Target, a type II toxin-antitoxin system RelE/ParE family toxin: MEQSARKIELVFYRTLAGNEPVRDWLAGLPIENRRIVGQDLQRVQYRWSVGMPLVRPMGKGLFEVRTDLPDKTIARVLFCFHDGELYALHGFIKKSPKTPEPDLKLARERKKEVEHG

Starting nanobody, numbered sequentially along the chain: QVQLVESGGGVVQPGRSLRLSCAASGFDDDINVMGWYRQAPGKQRELVASIDLVVGLTNYADSVKGRFTISRDNSKNTMYLQMNSLKPEDTAVYYCARAKSASSRYLDDVKYWGQGTQVTVSS

In silico complex, binder last:
């Protein structure tokens, strides 16, 4: 059995009300941008165990995938790894170089829910 | 609101291939995932493969990775499961499904089931 090519399951964070904010955010992107972000998410699923040039560690088990878009914006998806699965916690578009603290705080809160849920 | 019609099941020898189809009619905007599940005799129903309707992300059960491929044709509202290198342990009733999520974590999120199609792999 080949373990080096194993695809890690990616799960969208789900609120108590049953909404999936990252999926809803993706659905609201223009189709071209949605496709590019989706491809990067799929690459993370295959590349997680062999290295992370695509992802940026944010501390305390939080990670960020950045996708450069044709309109010169950057899509960012924040993740955690829990029980052998990747969880997409929060997605946003950022025009400035700084990562906003409110987005990080939200992702940390959602990470705690995933780990205790 | 959504009706699912499966086709393509049958009896095949080990090592052969089979292609399942699932045509859907109707719409439900709370559905994010299409998937195939299976149930072998005496076992619980399990996710085989799924595809996300928004971004095209796919997931597969470990037992079928590398052998099965899920795909869709948006113009026909049809989902497919290409099953290669079939084994006797793939014998099951296969169900197409529409769900909010079809990951192993959210198995009970299936909202619509097809009637099922039998796949039998035997010599």
């Amino acid at each position: 059995m080949e373990q080096s090519a194993r695809k890690i399951e990616l799960v969208f964070y789900r609120t108590l009300a049953g909404n999936e904010p990252v999926r809803d955010w993706l659905a609201g992107l223009p189709i071209e941008n949605r496709r590019i972000v989706g491809q990067d998410l799929q690459r993370v699923q295959y590349r997680w165990s062999v290295g992370m040039p695509l992802v940026r560690p944010m501390g305390k088990g939080l990670f960020e995938v950045r996708t450069d878009l044709p309109d010169k914006t950057i899509a960012r998806v924040l993740f955690c790894f829990h029980d052998g699965e990747l969880y997409a916690l929060h997605g946003f578009i950022k025009k400035s170089p700084k990562t906003p603290e409110p987005d990080l705080k939200l992702a940390r809160e959602r990470k705690k829910e995933v780990e205790h849920g | 609101q959504v009706q699912l019609v499966e086709s393509g099941g049958g009896v095949v020898q080990p090592g052969r291939s089979l292609r399942l189809s699932c045509a859907a009619s109707g719409f439900d905007d709370d559905i994010n995932v299409m998937g195939w599940y299976r149930q072998a005799p005496g076992k619980q129903r399990e996710l085989v493969a799924s595809i996300d309707l928004v971004v095209g992300l796919t997931n597969y059960a470990d037992s079928v990775k590398g052998r099965f491929t899920i795909s869709r044709d948006n113009s026909k509202n049809t989902m497919y499961l290409q099953m290669n290198s079939l084994k006797p342990e793939d014998t099951a009733v296969y169900y197409c499904a529409r769900a909010k999520s079809a990951s192993s974590r959210y198995l009970d999120d299936v909202k619509y089931w097809g009637q099922g199609t039998q796949v039998t792999v035997s010599s």

All structures and outcomes were computed by prediction, and none was measured.

With I31D/N32D/Y106R/D108S in place, the binder was predicted to underperform the parent sequence, here the starting nanobody. Binder Asn32 had rested against target Arg23, and binder Tyr106 against target Val11 and Arg14, while the other two positions had no steady partner. The mutant could not be placed reliably on the target, and no single swap could be blamed.

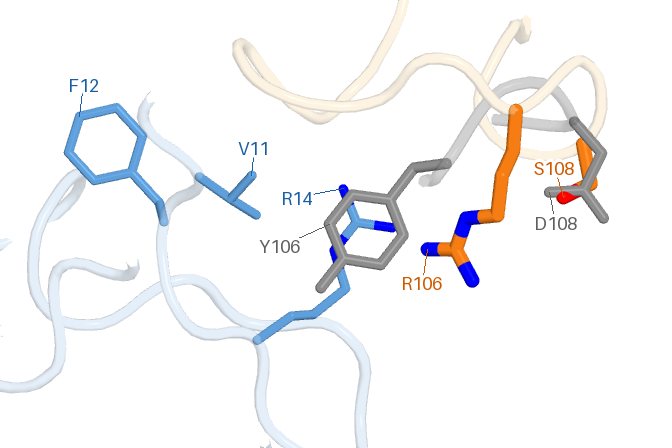
Y106R/D108S overlaid on the parent pose near target Val11, Phe12 and Arg14, with old side chains gray, new ones orange and target residues blue. These views use one predicted model apiece and draw its polar contacts as dashes; some don't hold up in repeat predictions, and the text doesn't count them.

The computed outcome of V33I/D52T/T58N/D109S for engagement of the target was a loss. Binder Asp52 and Asp109 had formed salt bridges with target Arg23 and Arg14, respectively, and binder Thr58 had hydrogen-bonded to target Lys7. Binder Val33 had only grazed the target. No dependable pose emerged, plausibly because neutral side chains left both arginines without their countercharges.

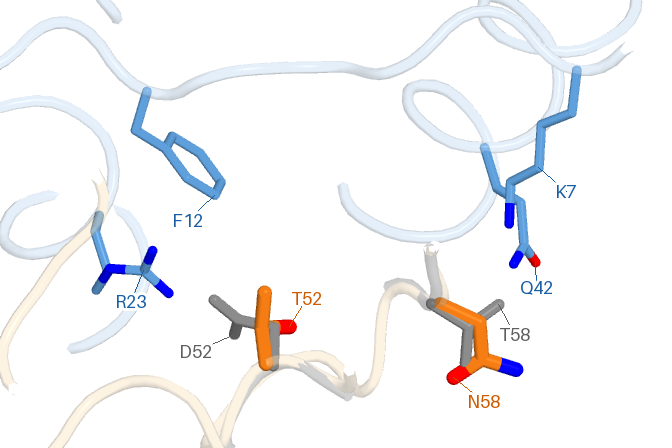
T58N/D52T overlaid on the parent pose near target Lys7, Phe12, Arg23 and Gln42.

Modeling suggested that, upon N32E/K100Q/S103R/Y106Q, the binder lost affinity for the target. Binder Lys100 had hydrogen-bonded to the backbone of target Gly18, and glutamine at 106 removed the ring that had covered target Val11 and Arg14. Either change may have mattered, but the mutant's placement was too uncertain to tell.

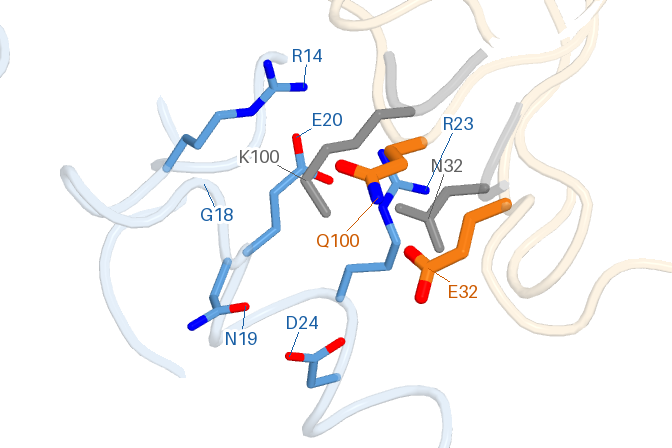
K100Q/N32E overlaid on the parent pose near target Gly18, Glu20 and Arg23.

With N32E alone, the binder appeared in the model to underperform the parent sequence. The neutral CDR1 amide that had lain against target Arg23 became a longer, acidic side chain, and no clear pose remained. Although glutamate can pair with arginine, nearby target Glu20 and Asp24 may have made the charge unwelcome.

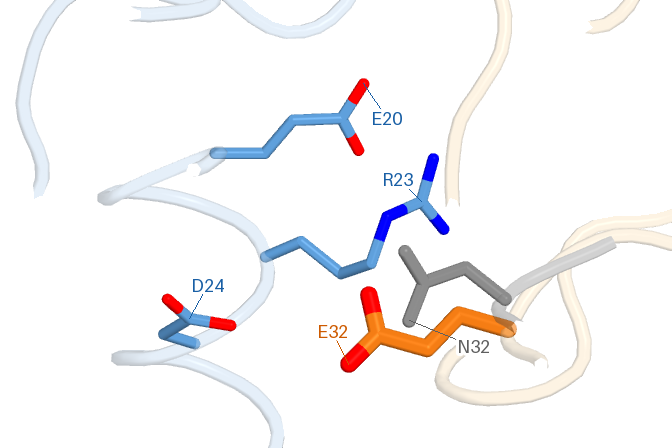
N32E overlaid on the parent pose near target Glu20, Arg23 and Asp24.

The predicted outcome of R105L for target engagement was a loss. Arg105 in the binder's CDR3 had both leaned on target Tyr87 and hydrogen-bonded to it. Leucine offered less reach and no polar tip, which could explain why the mutant found no convincing placement.

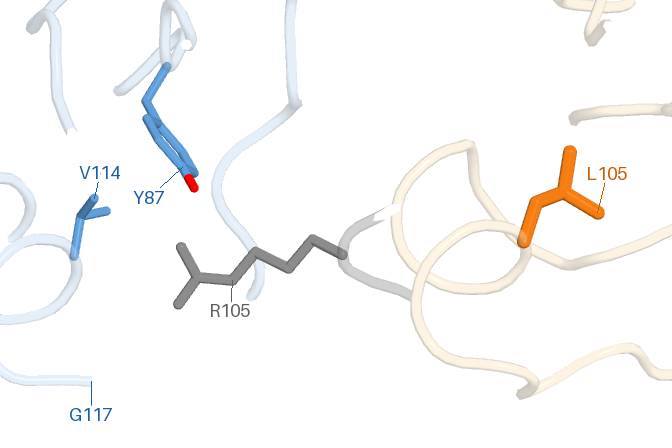
R105L overlaid on the parent pose near target Tyr87, Val114 and Gly117.

Modeling suggested that T58D/S103R/D109Q cost the binder affinity. The swaps altered the threonine bonded to target Lys7, enlarged a serine that had brushed target Glu9 and Val11, and neutralized the partner of target Arg14. The new contacts were unresolved, so the forfeited salt bridge was only one candidate cause.

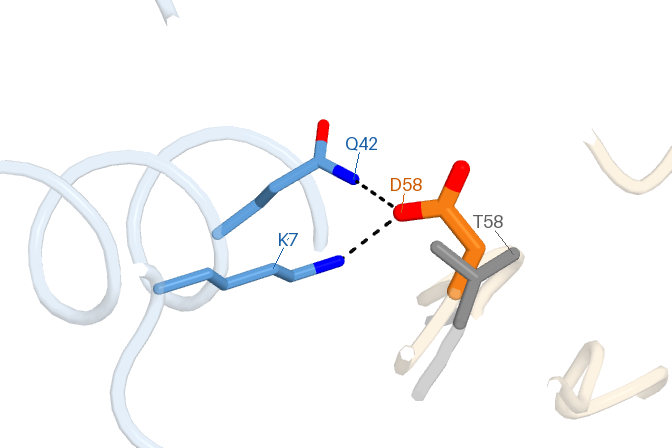
T58D beside target Lys7 and Gln42.

With N32D in place, the binder was predicted to fall short of the parent sequence. Aspartate kept roughly the shape of the asparagine that had met target Arg23, yet the pose became uncertain. Together with N32E, this pointed to charge more than length as the difficulty, at least in the starting background.

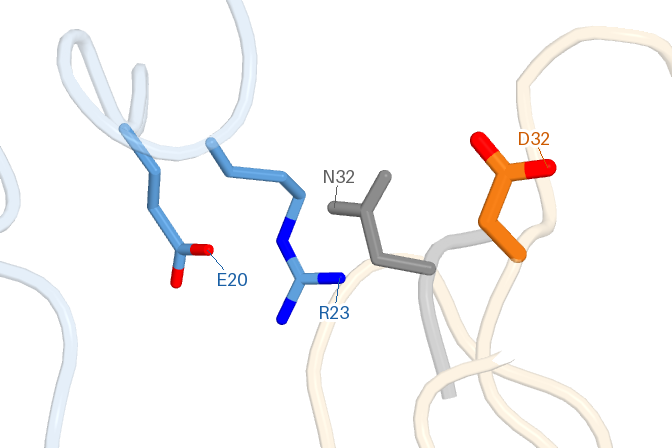
N32D beside target Glu20 and Arg23.

For K100D/S103D/D109L, the computed outcome was weaker engagement. The binder gave up the lysine that had bonded to target Gly18 and the aspartate paired with target Arg14, and gained an acid near target Glu9. Poorer charge matching was a reasonable inference, though there was no trustworthy pose to check it against.

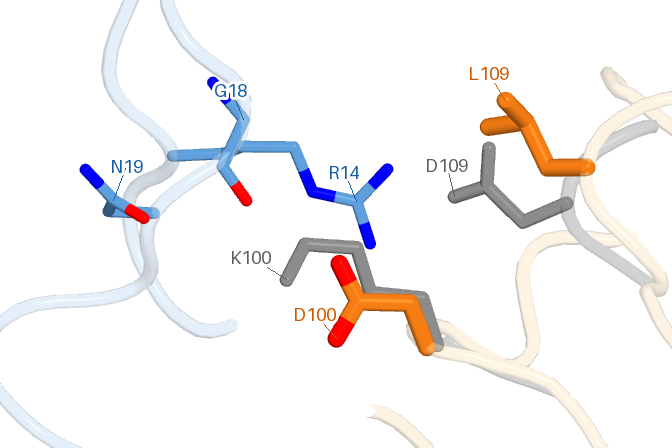
K100D/D109L overlaid on the parent pose near target Arg14, Gly18 and Asn19.

Modeling suggested that, upon D52W/S103W/R105I, the binder lost affinity. Its new side chains could reproduce neither the salt bridge to target Arg23 nor the hydrogen bond to target Tyr87. Two tryptophans may also have crowded the interface, but their positions could not be established.

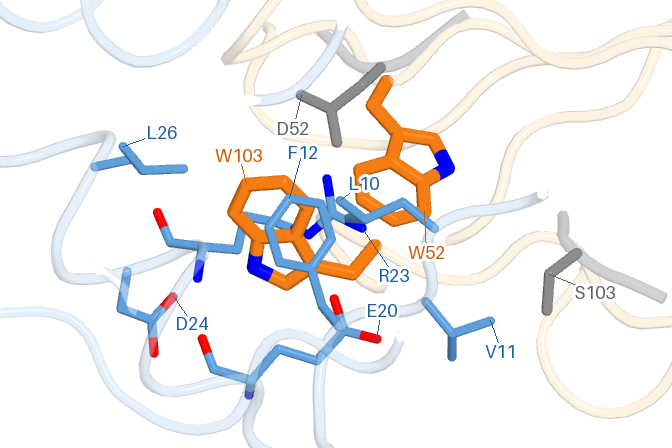
S103W/D52W overlaid on the parent pose near target Val11, Phe12 and Arg23.

With D52N/S101N/Y106F in place, the modeled binder underperformed the parent sequence. These conservative swaps removed the charge facing target Arg23, enlarged a serine that had skimmed target Arg14 and Glu20, and took the hydroxyl from binder Tyr106. No reliable pose resulted. Every mutant lacking binder Asp52 had fared worse, although none had changed it alone.

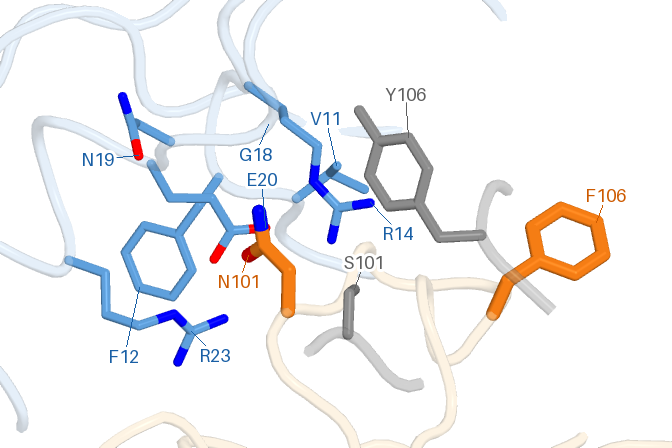
S101N/Y106F overlaid on the parent pose near target Val11, Arg14 and Glu20.

The predicted outcome of S104G for engagement was a loss. Binder Ser104 had hydrogen-bonded to target Glu9 and Glu85, with a further bond from its backbone to Glu9. The mutant had no well-defined placement, probably because glycine offered these acids no side-chain donor and loosened the loop.

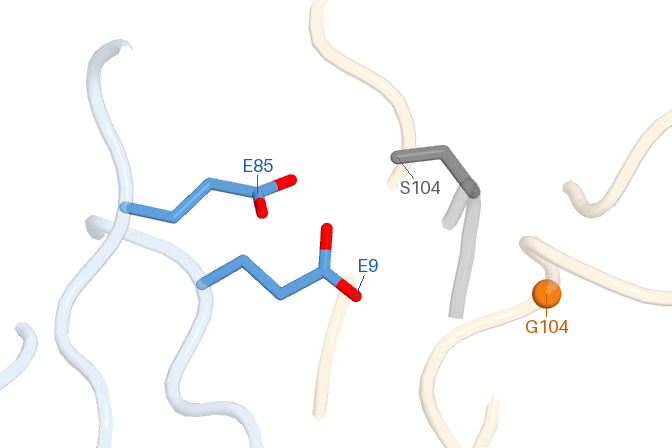
S104G beside target Glu9 and Glu85.

Modeling suggested that, upon S104R, the binder roughly retained its affinity. Salt bridges to target Glu9 and Glu85 replaced the serine's hydrogen bonds, while binder Tyr106 lost contact with target Val11. The position seemed to accept either a small or a large donor for the two acids. The swap was not carried forward, and the starting nanobody remained the parent sequence.

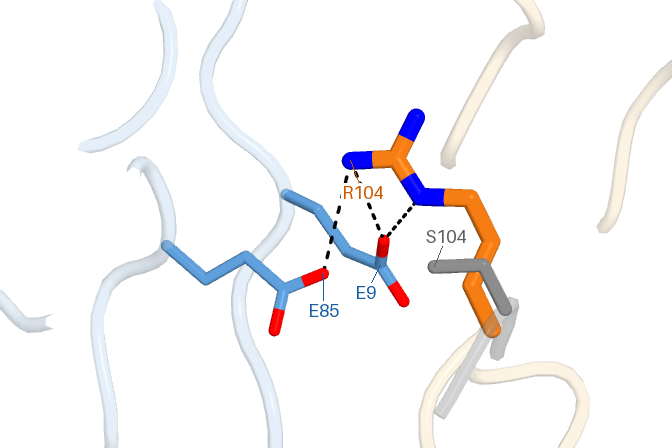
S104R beside target Glu9 and Glu85.

With I31D/L53I/A102L in place, the binder was predicted to trail the parent sequence. None of the original residues had touched the target steadily, and the mutant's pose was uncertain, so contacts did not explain the result.

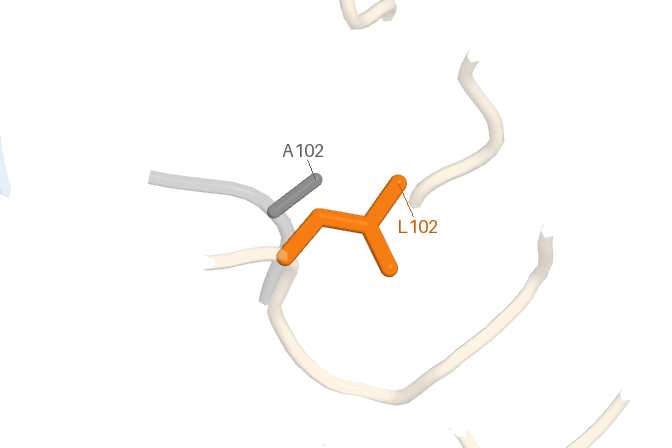
A102L overlaid on the parent pose, with no target residue close enough to draw.

The computed outcome of N32D/V55I/A99I/D108S was a loss of engagement. Binder Val55 had sat against target Leu26, whereas binder Ala99 and Asp108 had lacked stable contacts. The new arrangement was unresolved. Because N32D had been unfavorable alone, the result said little about the other swaps.

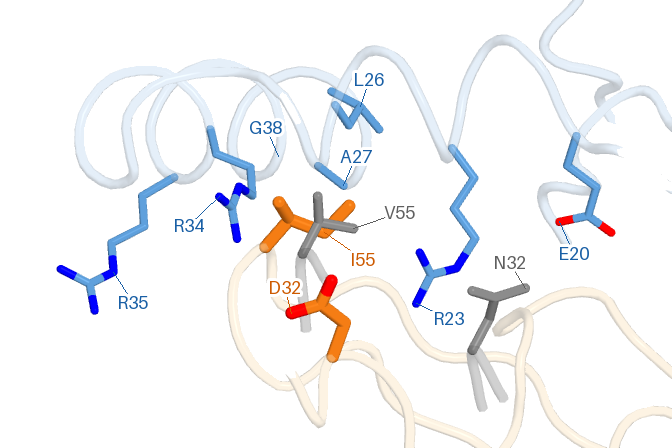
V55I/N32D near target Arg23, Leu26, Ala27 and Arg34.

Modeling suggested that, upon N32D/V54L/G56N, the binder gained greatly in affinity. In CDR2, Leu54 kept the valine's contacts with target Arg23, Ala27 and Arg34, though not Leu26. Binder Asn56 made a backbone hydrogen bond to target Gln42, where glycine had had no steady partner, and binder Asp32 only grazed target Arg23. Elsewhere, binder Leu57 added contacts with target Leu10 and Gln45, and binder Lys65 with target Ala5, while binder Lys100 and Tyr106 let go of target Gly18 and Val11, respectively. Since N32D alone had hurt, a better-seated CDR2 was the likely explanation, but neither swap there was isolated. This mutant became the parent sequence.

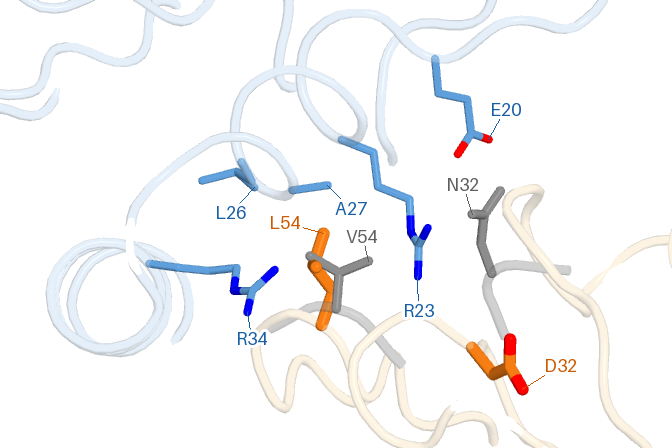
V54L/N32D near target Arg23, Leu26, Ala27 and Arg34.

With D28T/L57I/A102L/D108S added, the binder was predicted to outbind the new parent sequence. Binder Ile57 kept the leucine's nonpolar contacts with target Leu10, Phe12 and Leu41 and shed those with Gln42 and Gln45. The other three positions had no steady contact before or after, and binder Arg105 lost a salt bridge to target Glu85. The contacts thus gave no clear reason for the gain. All four swaps were carried forward.

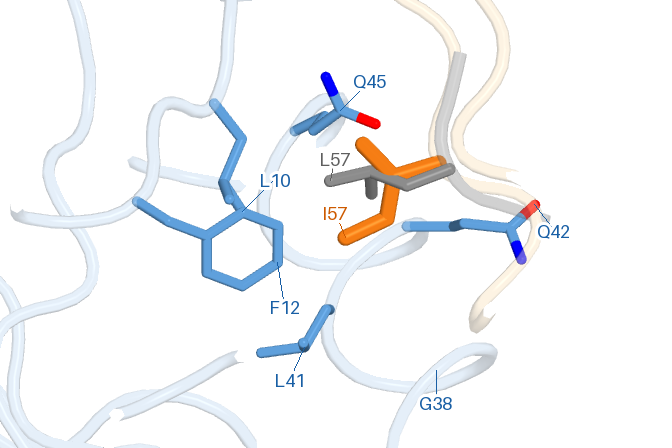
L57I among target Leu10, Phe12, Leu41, Gln42 and Gln45.

The predicted outcome of D29L for engagement of the target was an improvement. Neither residue at this CDR1 position touched the target steadily. Binder Asp52 gained packing against target Arg23, and binder Leu102 took over from Ile57 in contacting target Phe12. The effect was presumably indirect, perhaps through loop shape or reduced negative charge, and the swap was kept.

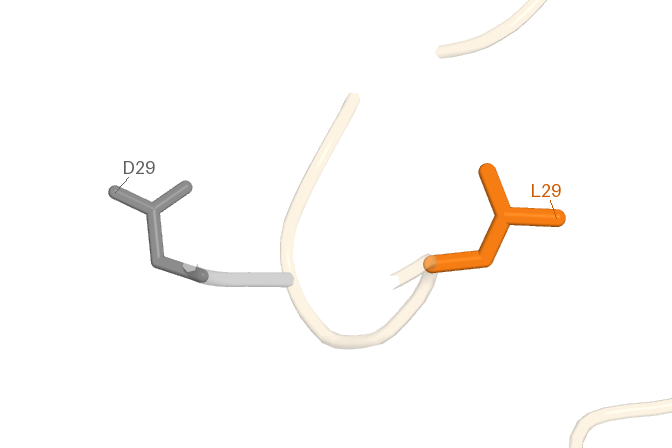
D29L with the previous binder overlaid on the new pose and no target residue close enough to draw.

The best design carried D28T/D29L/N32D/V54L/G56N/L57I/A102L/D108S and was predicted to bind far better than the start, with a confidently modeled interface: QVQLVESGGGVVQPGRSLRLSCAASGFTLDIDVMGWYRQAPGKQRELVASIDLLVNITNYADSVKGRFTISRDNSKNTMYLQMNSLKPEDTAVYYCARAKSLSSRYLSDVKYWGQGTQVTVSS

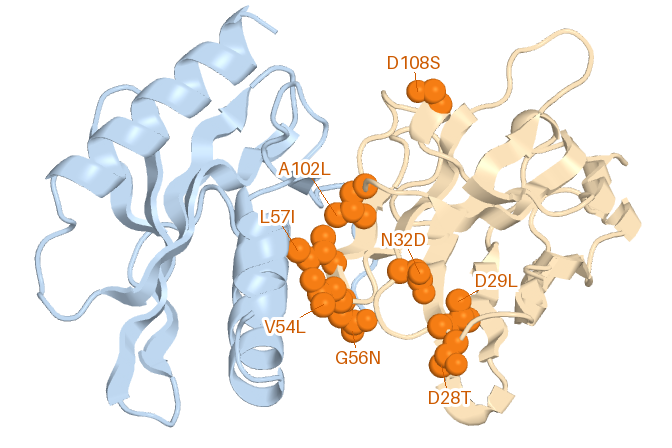
The whole final complex, with the target pale blue, the binder pale orange and side chains that differ from the start as orange spheres.

Overall, the predictions favored a nonpolar CDR2 surface supported by polar contacts. Aliphatic side chains at binder positions 54, 55 and 57 covered target Leu10, Phe12 and the helical residues Arg23, Leu26, Ala27, Arg34 and Leu41, with binder Leu102 also reaching target Phe12. Binder Asn56, Thr58, Asn59 and framework Lys65 supplied hydrogen bonds across target Lys7, Leu10, Gln42 and Gln45.

They also favored matched charges: acids at binder 52 and 109 for target Arg23 and Arg14, and arginine at binder 105, which ended up paired with target Asp83 and Glu85. In the starting background, binder position 104 accepted serine or arginine. The single swaps to avoid there were glycine at 104, leucine at 105 and an acid at 32, although Asp32 was tolerated alongside V54L/G56N. Removing binder Asp52 or Asp109 also looked unfavorable, on the evidence of combined swaps only.